Editing a minibinder against a DUF86 domain-containing protein

The target was a DUF86 domain-containing protein, with this sequence: MRRIEPEEAMVDAPGHCRRVAEMISRHAMDADSFLADYEYQYMLTMAVRQVIEQSSHFPTEFRAAHPEVPWSKLKRLRNDSAHDYVMLDNEWVWEVASGDVPAIARILEAELTARGVDIEAELRDSGFIQ

The starting binder had this sequence: SLSPETLEEMRELFKELEKAMASLNAQMQALFAARRAADEEDDDDDEEAAAKGKKSDDDKDAEENDERLRRLSEAFLVIIPIYMSLKSILRANQ

The predicted pose of the binder on its target:
């Protein structure tokens, strides 16, 4: 896998975060339906893997500035993902997908906007939106 | 071109694949839950064991659980494409 630079990870992560949120919304997932349906578990895990991979490359200072995000849980999930397991810990996946990913998206988009990044243009260029 | 008898056999196979996937997933989730419980119980011991650089019985159990997760995951990966193909065929013949 090509090395991911910290700024590149921050720019790429919002698209993956939106994909997670879109998947939950499109299927009207809630905790009960997710934990009962292994197809939802497989799908959402695939989307979450991308967010946790990007987040592992975020600058140390950025992570330190946001202790409200459970970086240690994200690191554990990322380590599990690197083992190529087809499924991850579903209770953690749901918590991350439904709560932590939206929080990360808010923080990233605020930071990128403050840096003058046109997030919509980046998402369009990457194919996340039309 | 699929007979009603063949479709019924495919529906039965689909149910068996669903059962197998659910069983594999349940076993993986039990191993994840056990690992979470062990991590919560051994925070101080993990730090001391890492400082000494020796494996404990807990470390051997953790390695065994990771190997079991890998094996279950490999079985799951074999089943998924078959399941998806069968699901597509059955939907097209409803």
């Amino acid at each position: 896998m090509r090395r991911i630079e910290p700024e590149e990870a921050m720019v790429d992560a919002p698209g993956h975060c939106r994909r997670v949120a879109e998947m939950i919304s499109r299927h009207a997932m809630d905790a009960d339906s997710f934990l009962a349906d292994y197809e939802y578990q497989y799908m959402l895990t695939m989307a979450v893997r991308q967010v946790i991979e990007q987040s592992s490359h975020f600058p140390t200072e950025f992570r330190a500035a946001h202790p409200e995000v459970p970086w240690s849980k994200l690191k554990r999930l990322r380590n599990d993902s690197a083992h190529d397991y087809v499924m991850l810990d579903n209770e953690w996946v749901w918590e991350v997908a439904s709560g932590d990913v939206p929080a990360i998206a808010r923080i990233l988009e605020a930071e990128l906007t403050a840096r003058g990044v046109d997030i919509e243009a980046e998402l369009r260029d990457s194919g996340f939106i039309q | 071109s699929l007979s009603p008898e063949t479709l019924e056999e495919m529906r039965e196979l689909f149910k068996e694949l669903e059962k197998a996937m659910a069983s594999l997933n349940a076993q993986m989730q039990a191993l994840f839950a056990a690992r979470r419980a062990a991590d919560e119980e051994d925070d101080d011991d993990d730090e001391e064991a890492a400082a000494k650089g020796k494996k404990s019985d807990d470390d051997k159990d953790a390695e065994e659980n990771d190997e079991r997760l890998r094996r279950l995951s490999e079985a799951f990966l074999v089943i998924i494409p078959i399941y998806m193909s069968l699901k597509s065929i059955l939907r097209a013949n409803q």

All structures and binding outcomes described here were predicted by computation, and none was measured in an experiment.

The first design made the edits S73Y and K87N in the binder's second helix. It came out far behind its parent, the starting sequence, in the prediction. Binder S73 had nestled against target Y85 and V86, hydrogen bonding to the V86 backbone, while binder K87 had formed a salt bridge with target E39. The variant could not be placed reliably on the target. Tyrosine may have been too bulky for the serine's space, and neutral asparagine could not supply a salt bridge.

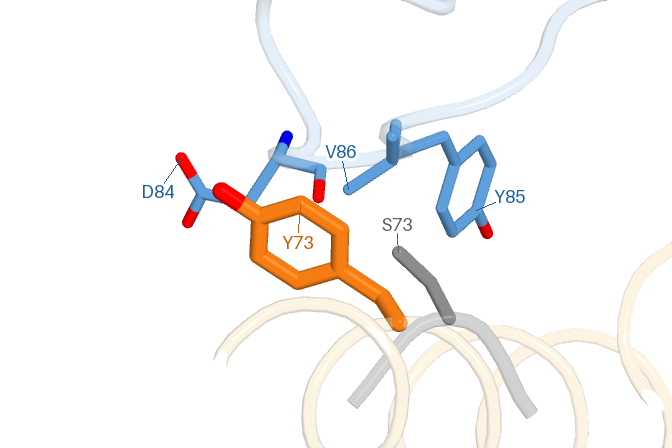
S73Y beside target D84, Y85 and V86, with the old side chain in gray, the new one in orange and target residues in blue. In every panel, a dashed line is a polar contact in that particular model; only those that persist from model to model count as bonds in the text.

The next design combined M28V in the first helix with L69W in the second, and the modelled interaction became much weaker. Binder M28 had rested against target M87, and binder L69 against Y85 in the same target loop. No dependable complex emerged, but valine may have fallen short of methionine's reach, or tryptophan may have crowded the loop.

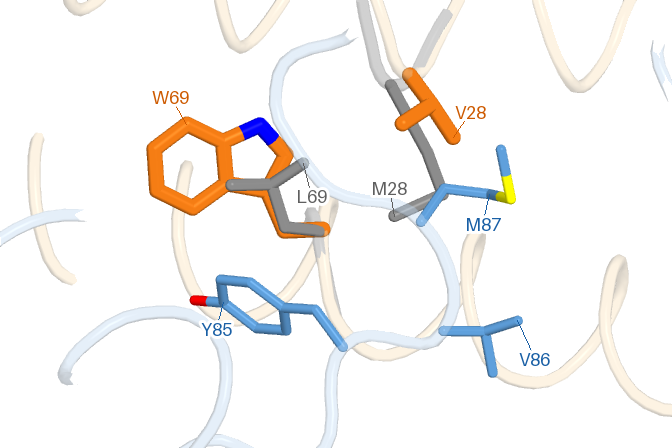
M28V and L69W near target Y85, V86 and M87.

M21F and M28F, both in the first helix, were together disfavored by the calculation. The two methionines had touched target Y38 and M87, respectively. Phenylalanine preserved their hydrophobic character but replaced flexible chains with rigid rings, which perhaps fitted less well. The binder's position was too uncertain to confirm this.

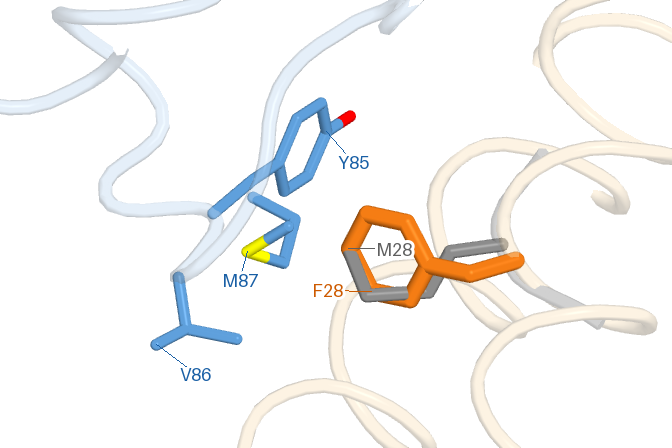
M28F near target Y85, V86 and M87.

With E18T in the first helix and F76W in the second, the design came out behind in the prediction. Binder E18 had made no consistent contact, whereas binder F76 had lain against target V86 and M87. The enlarged ring was therefore the likelier cause, although there was no trustworthy model of the new contacts.

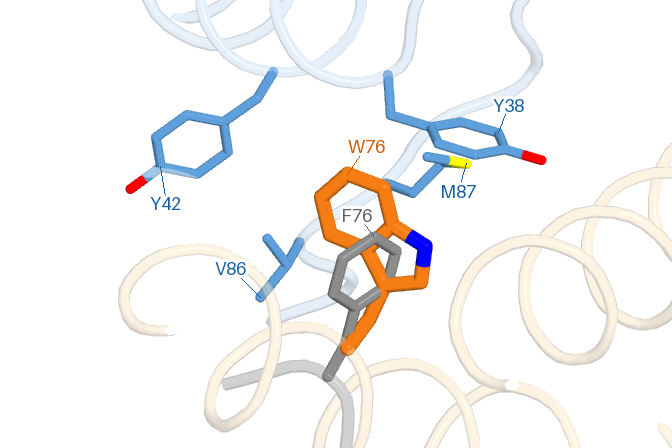
F76W among target Y38, Y42, V86 and M87.

Q29N and F32V shortened two side chains on the first helix, and the calculation strongly disfavored the pair. Binder Q29 had hydrogen bonded to the backbone of target L88 and N90, and binder F32 had covered target Y85, M87, L88 and D89. The new arrangement remained unresolved. Asparagine may have been too short to reach the backbone, and valine offered much less surface than the ring.

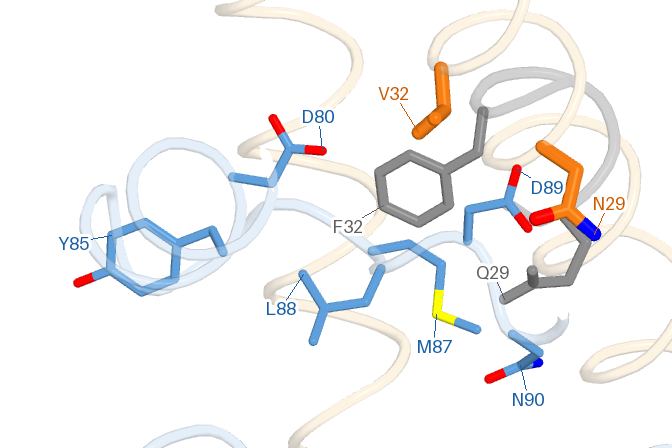
F32V and Q29N with target D80, Y85 and M87 through N90.

A design carrying Q29A and L69A, one edit in each helix, fell far behind in the prediction. Alanine removed both the amide that had bonded to the target backbone and most of the side chain that had met target Y85. No clear binding position was found, and either loss could have loosened the hold on the loop.

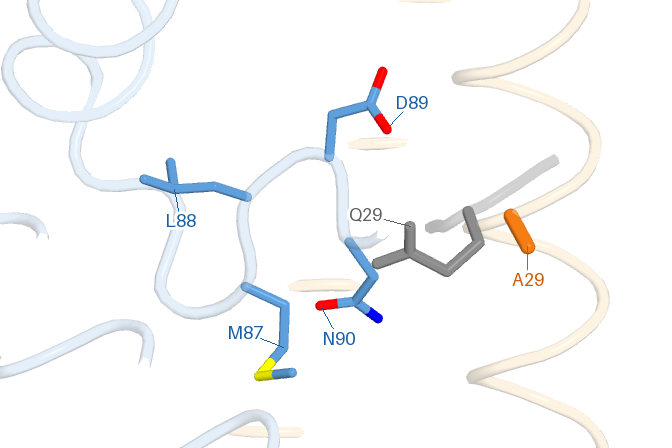
Q29A beside target M87, L88, D89 and N90.

Q29E was paired with D66P in the second helix, and the modelled interaction weakened. Glutamate matched glutamine in length but could not donate a hydrogen bond to the target loop. Binder D66 had shared a backbone hydrogen bond with target Y85, and proline might have distorted the helix there. Without a reliable complex, both explanations remained conjecture.

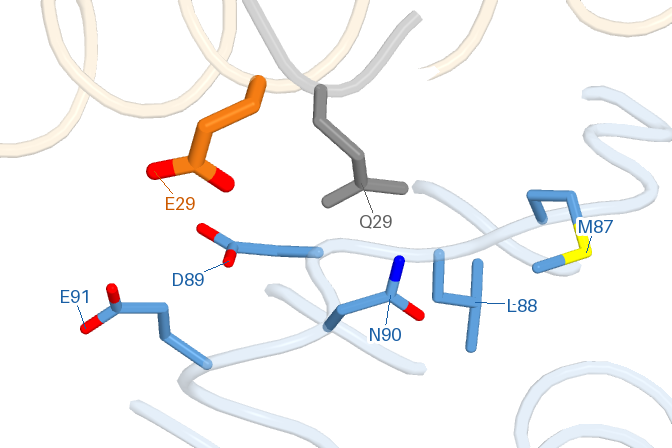
Q29E beside target residues M87 through E91.

I79L and M84F, both in the second helix, put the design far ahead in the prediction. Neither original residue had made steady contact with the target, and neither did the new L79. Binder F84, however, lay against E39 in a target helix, while the backbone hydrogen bond between binder D66 and target Y85 disappeared. The ring may have extended the interface, and leucine may have stabilized the binder's helix, but the contacts hardly explained so large a gain. Both edits entered the parent sequence.

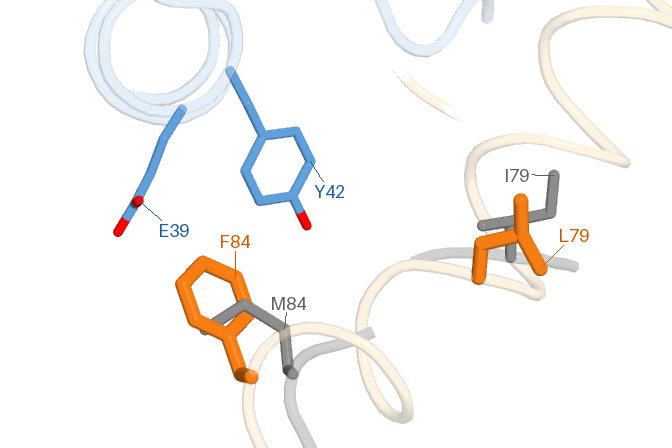
M84F and I79L with target E39 and Y42.

On this new parent, E18D in the first helix and D59G in the second made the modelled interaction stronger. Binder E18 had only grazed target Y38, whereas the shorter D18 settled against it and formed a hydrogen bond, a natural pairing for a carboxylate and a tyrosine. Binder F84 also gained contact with target Y42. Binder position 59 had no steady contact before or after, so the aspartate offered the more direct explanation, though it was not tested alone. Both edits were carried forward.

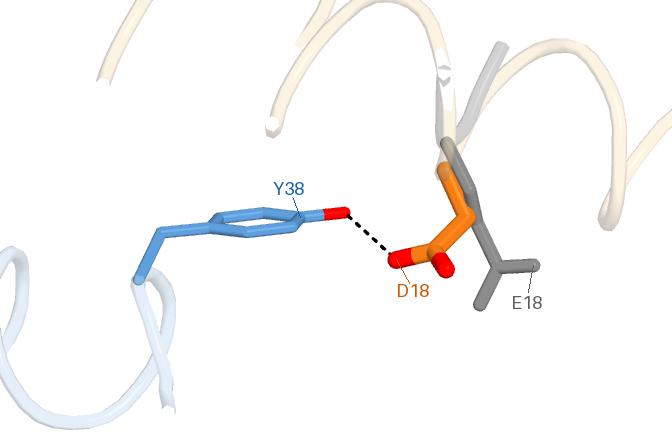
E18D beside target Y38.

F32Y in the first helix and L77E in the second left the prediction about level, and the parent sequence was retained. Binder Y32 added a hydrogen bond to the backbone of target M87 but gave up contact with target Y85. The charged E77 scarcely reached the hydrophobic target V86, which leucine had touched, and binder M28 and S73 lost their packing against it too. The new bond may have offset the looser fit.

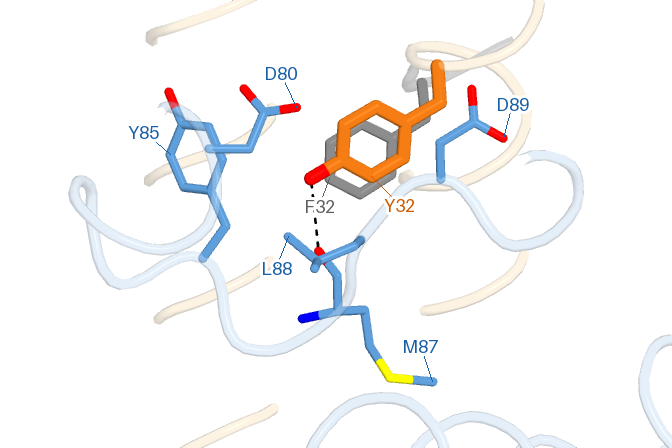
F32Y with target D80, Y85, M87, L88 and D89.

When F32Y was instead combined with R70Q in the second helix, the design came out behind in the prediction. Binder Y32 made the same contacts as in the previous design, and packing against target V86 again thinned. Binder Q70 leaned on target Y85, which arginine had only brushed, but binder R35 now lay near target R76. Repulsion between those positive charges may have contributed.

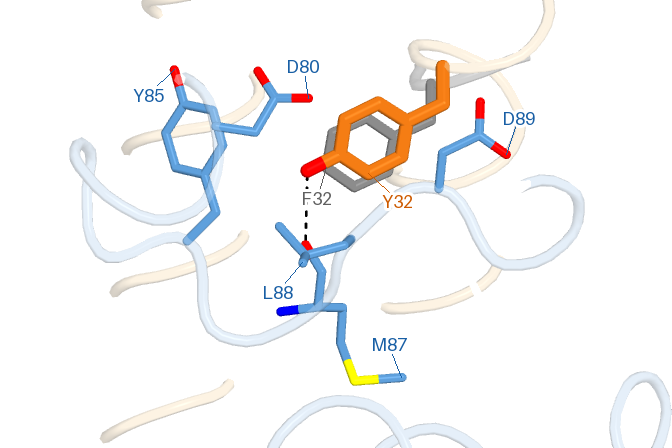
F32Y near target D80, Y85 and M87 through D89.

The design with A22S in the first helix and F84P in the second was disfavored by the calculation. Serine kept alanine's contact with target Y38, but proline lost the ring's contacts with target E39 and Y42. Closer contact between binder R70 and target Y85 did not make up the difference. Proline, lacking a backbone hydrogen to donate, may also have disturbed the helix.

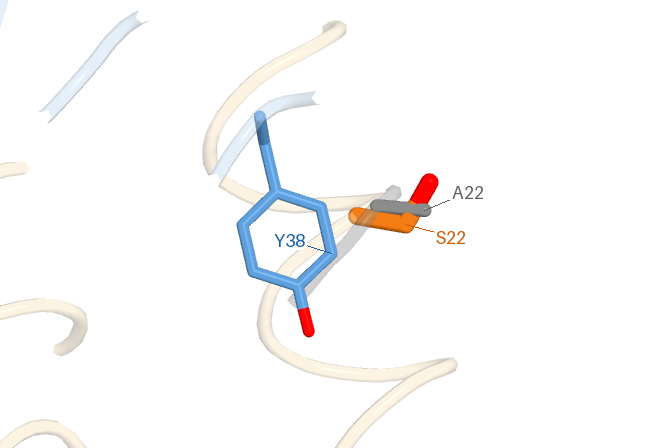
A22S beside target Y38.

After Q29S in the first helix and Y83R in the second, the modelled interaction was far weaker. Binder Q29 had bonded to target N90 and the loop backbone, while binder Y83 had touched target Y38 and hydrogen bonded to target E39. The variant had no well-defined placement. Arginine could in principle pair with that glutamate, so serine's short reach seemed the more plausible problem.

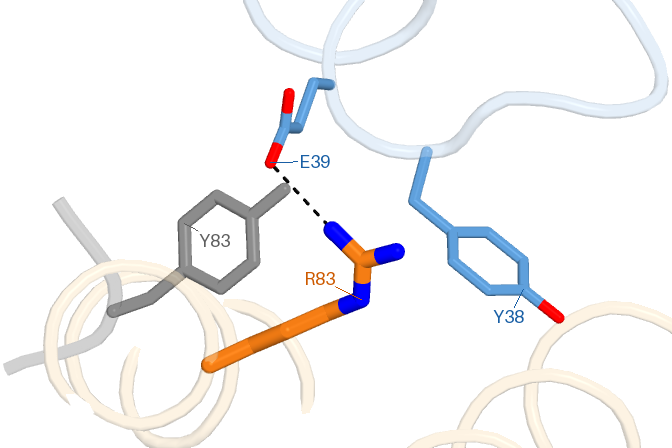
Y83R beside target Y38 and E39.

N25I and S73F replaced a small polar residue in each helix with a hydrophobic one, and the design was heavily disfavored by the calculation. Binder N25 had touched target Y38 and hydrogen bonded to target Q41, and binder S73 had bonded to the backbone of target V86. Although the new geometry was uncertain, neither replacement side chain could form such bonds, and phenylalanine, like tyrosine earlier, probably crowded the loop.

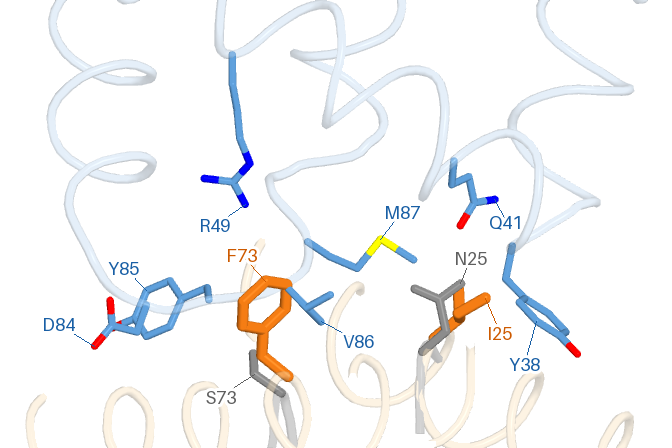
S73F and N25I, with the variant laid onto the parent's pose, near target Y38, Q41, Y85, V86 and M87.

Q29R with L77A came out far behind the parent sequence in the prediction. Binder R29 formed a salt bridge with target E91 but abandoned the hydrogen bonds to target L88 and N90. Binder A77 still touched target V86, yet binder M28 lost that contact, and binder D18 and A22 no longer rested against target Y38. A new charge pair was apparently poor compensation for backbone bonds and close packing.

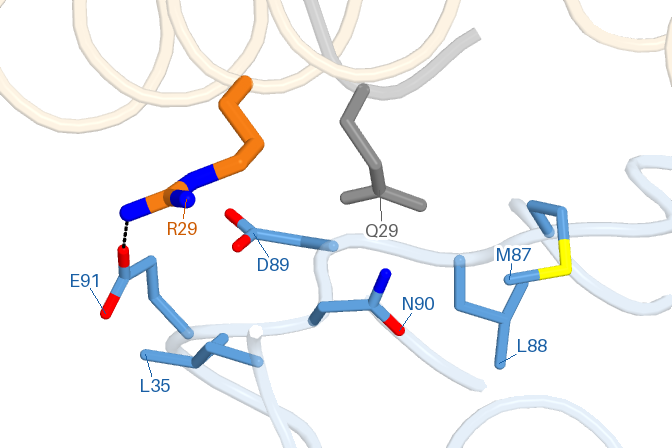
Q29R with target L35 and M87 through E91.

I80M and Y83K, both in the second helix, left the modelled interaction essentially unchanged and were not kept. Methionine preserved isoleucine's contact with target Y42. Binder K83 hydrogen bonded to target Y38 and formed a salt bridge with target E39, while binder K87 lost its own bridge and binder F84 lost its contacts. Among these and other shifts, gains and losses seemed to cancel.

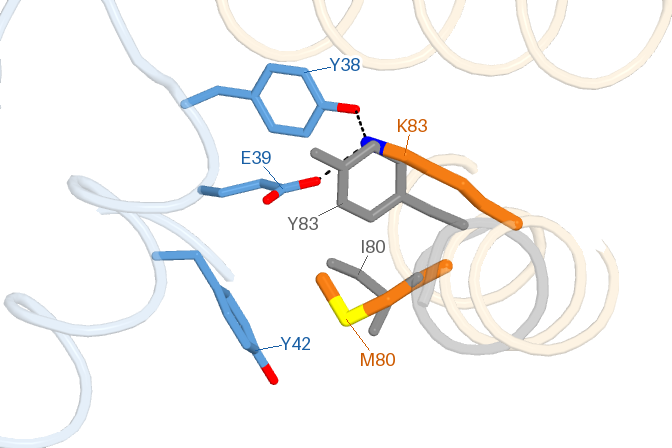
Y83K and I80M with target Y38, E39 and Y42.

S73T and Y83F, also in the second helix, were strongly disfavored by the calculation. Both side chains kept their neighbors, but binder T73 lost the hydrogen bond to the backbone of target V86, and binder F83 lost the one to target E39. Phenylalanine had no hydroxyl, and threonine's extra methyl may have turned its hydroxyl away. The result suggested that at least one of these bonds mattered greatly, even with the packing intact.

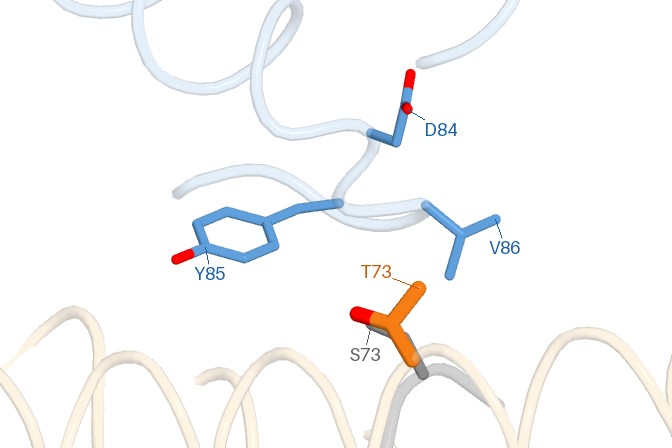
S73T beside target D84, Y85 and V86.

With L77V and F84K in the same helix, the design came out roughly even in the prediction, and the parent sequence stood. Valine maintained the hydrophobic contact with target V86, whereas lysine kept neither of the ring's contacts with target E39 and Y42. Those contacts thus appeared dispensable here. This cautioned against crediting the earlier gain to M84F alone, and suggested that the design containing F84P had suffered from something beyond loss of the ring.

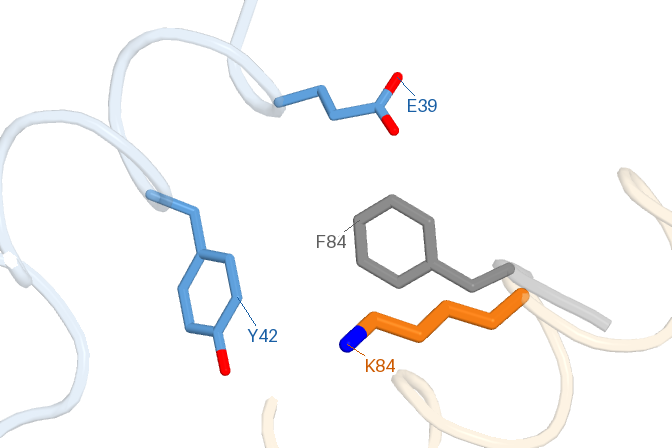
F84K with target E39 and Y42.

The best design overall carried E18D, D59G, I79L and M84F, had a confidently modelled interface, and came out far ahead of the start in the prediction. Its sequence was: SLSPETLEEMRELFKELDKAMASLNAQMQALFAARRAADEEDDDDDEEAAAKGKKSDDGKDAEENDERLRRLSEAFLVLIPIYFSLKSILRANQ

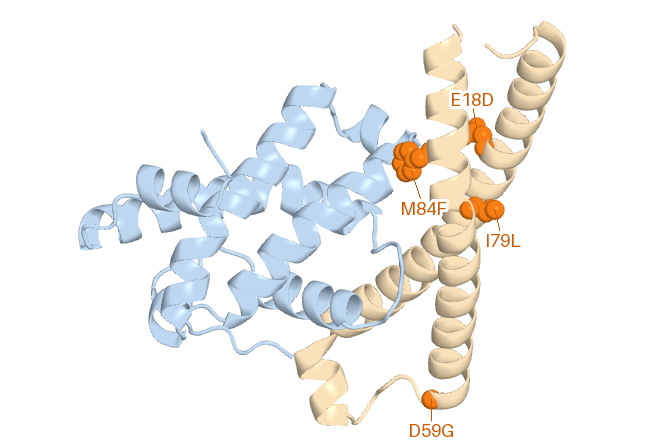
The whole final complex, with the target in pale blue, the binder in pale orange and the side chains changed from the start as orange spheres.

Taken together, the predictions favored a binder that held two parts of the target. Along the target stretch from Y85 to N90, they favored glutamine at binder position 29 and serine at 73, polar side chains of the size needed to bond to the backbone. Hydrophobic binder residues M28, F32, L69, F76 and L77 surrounded these bonds, and binder R35 and R36 paired with target D80 and D89. Every design that altered position 28, 29, 69 or 73 fell behind, although each also carried a second edit.

At the target helix bearing Y38, E39, Q41 and Y42, the predictions favored hydrogen bonding partners at binder positions 18, 25 and 83, nonpolar side chains at 21 and 80, and a lysine within reach of target E39. Binder L79 and F84 were favored as a pair, though positions 77, 80, 83 and 84 tolerated some substitutions. The calculations argued against added bulk at 73, altered length or charge at 29, proline within the second helix, and giving up hydrogen bonds to the target backbone for hydrophobic surface or a new salt bridge.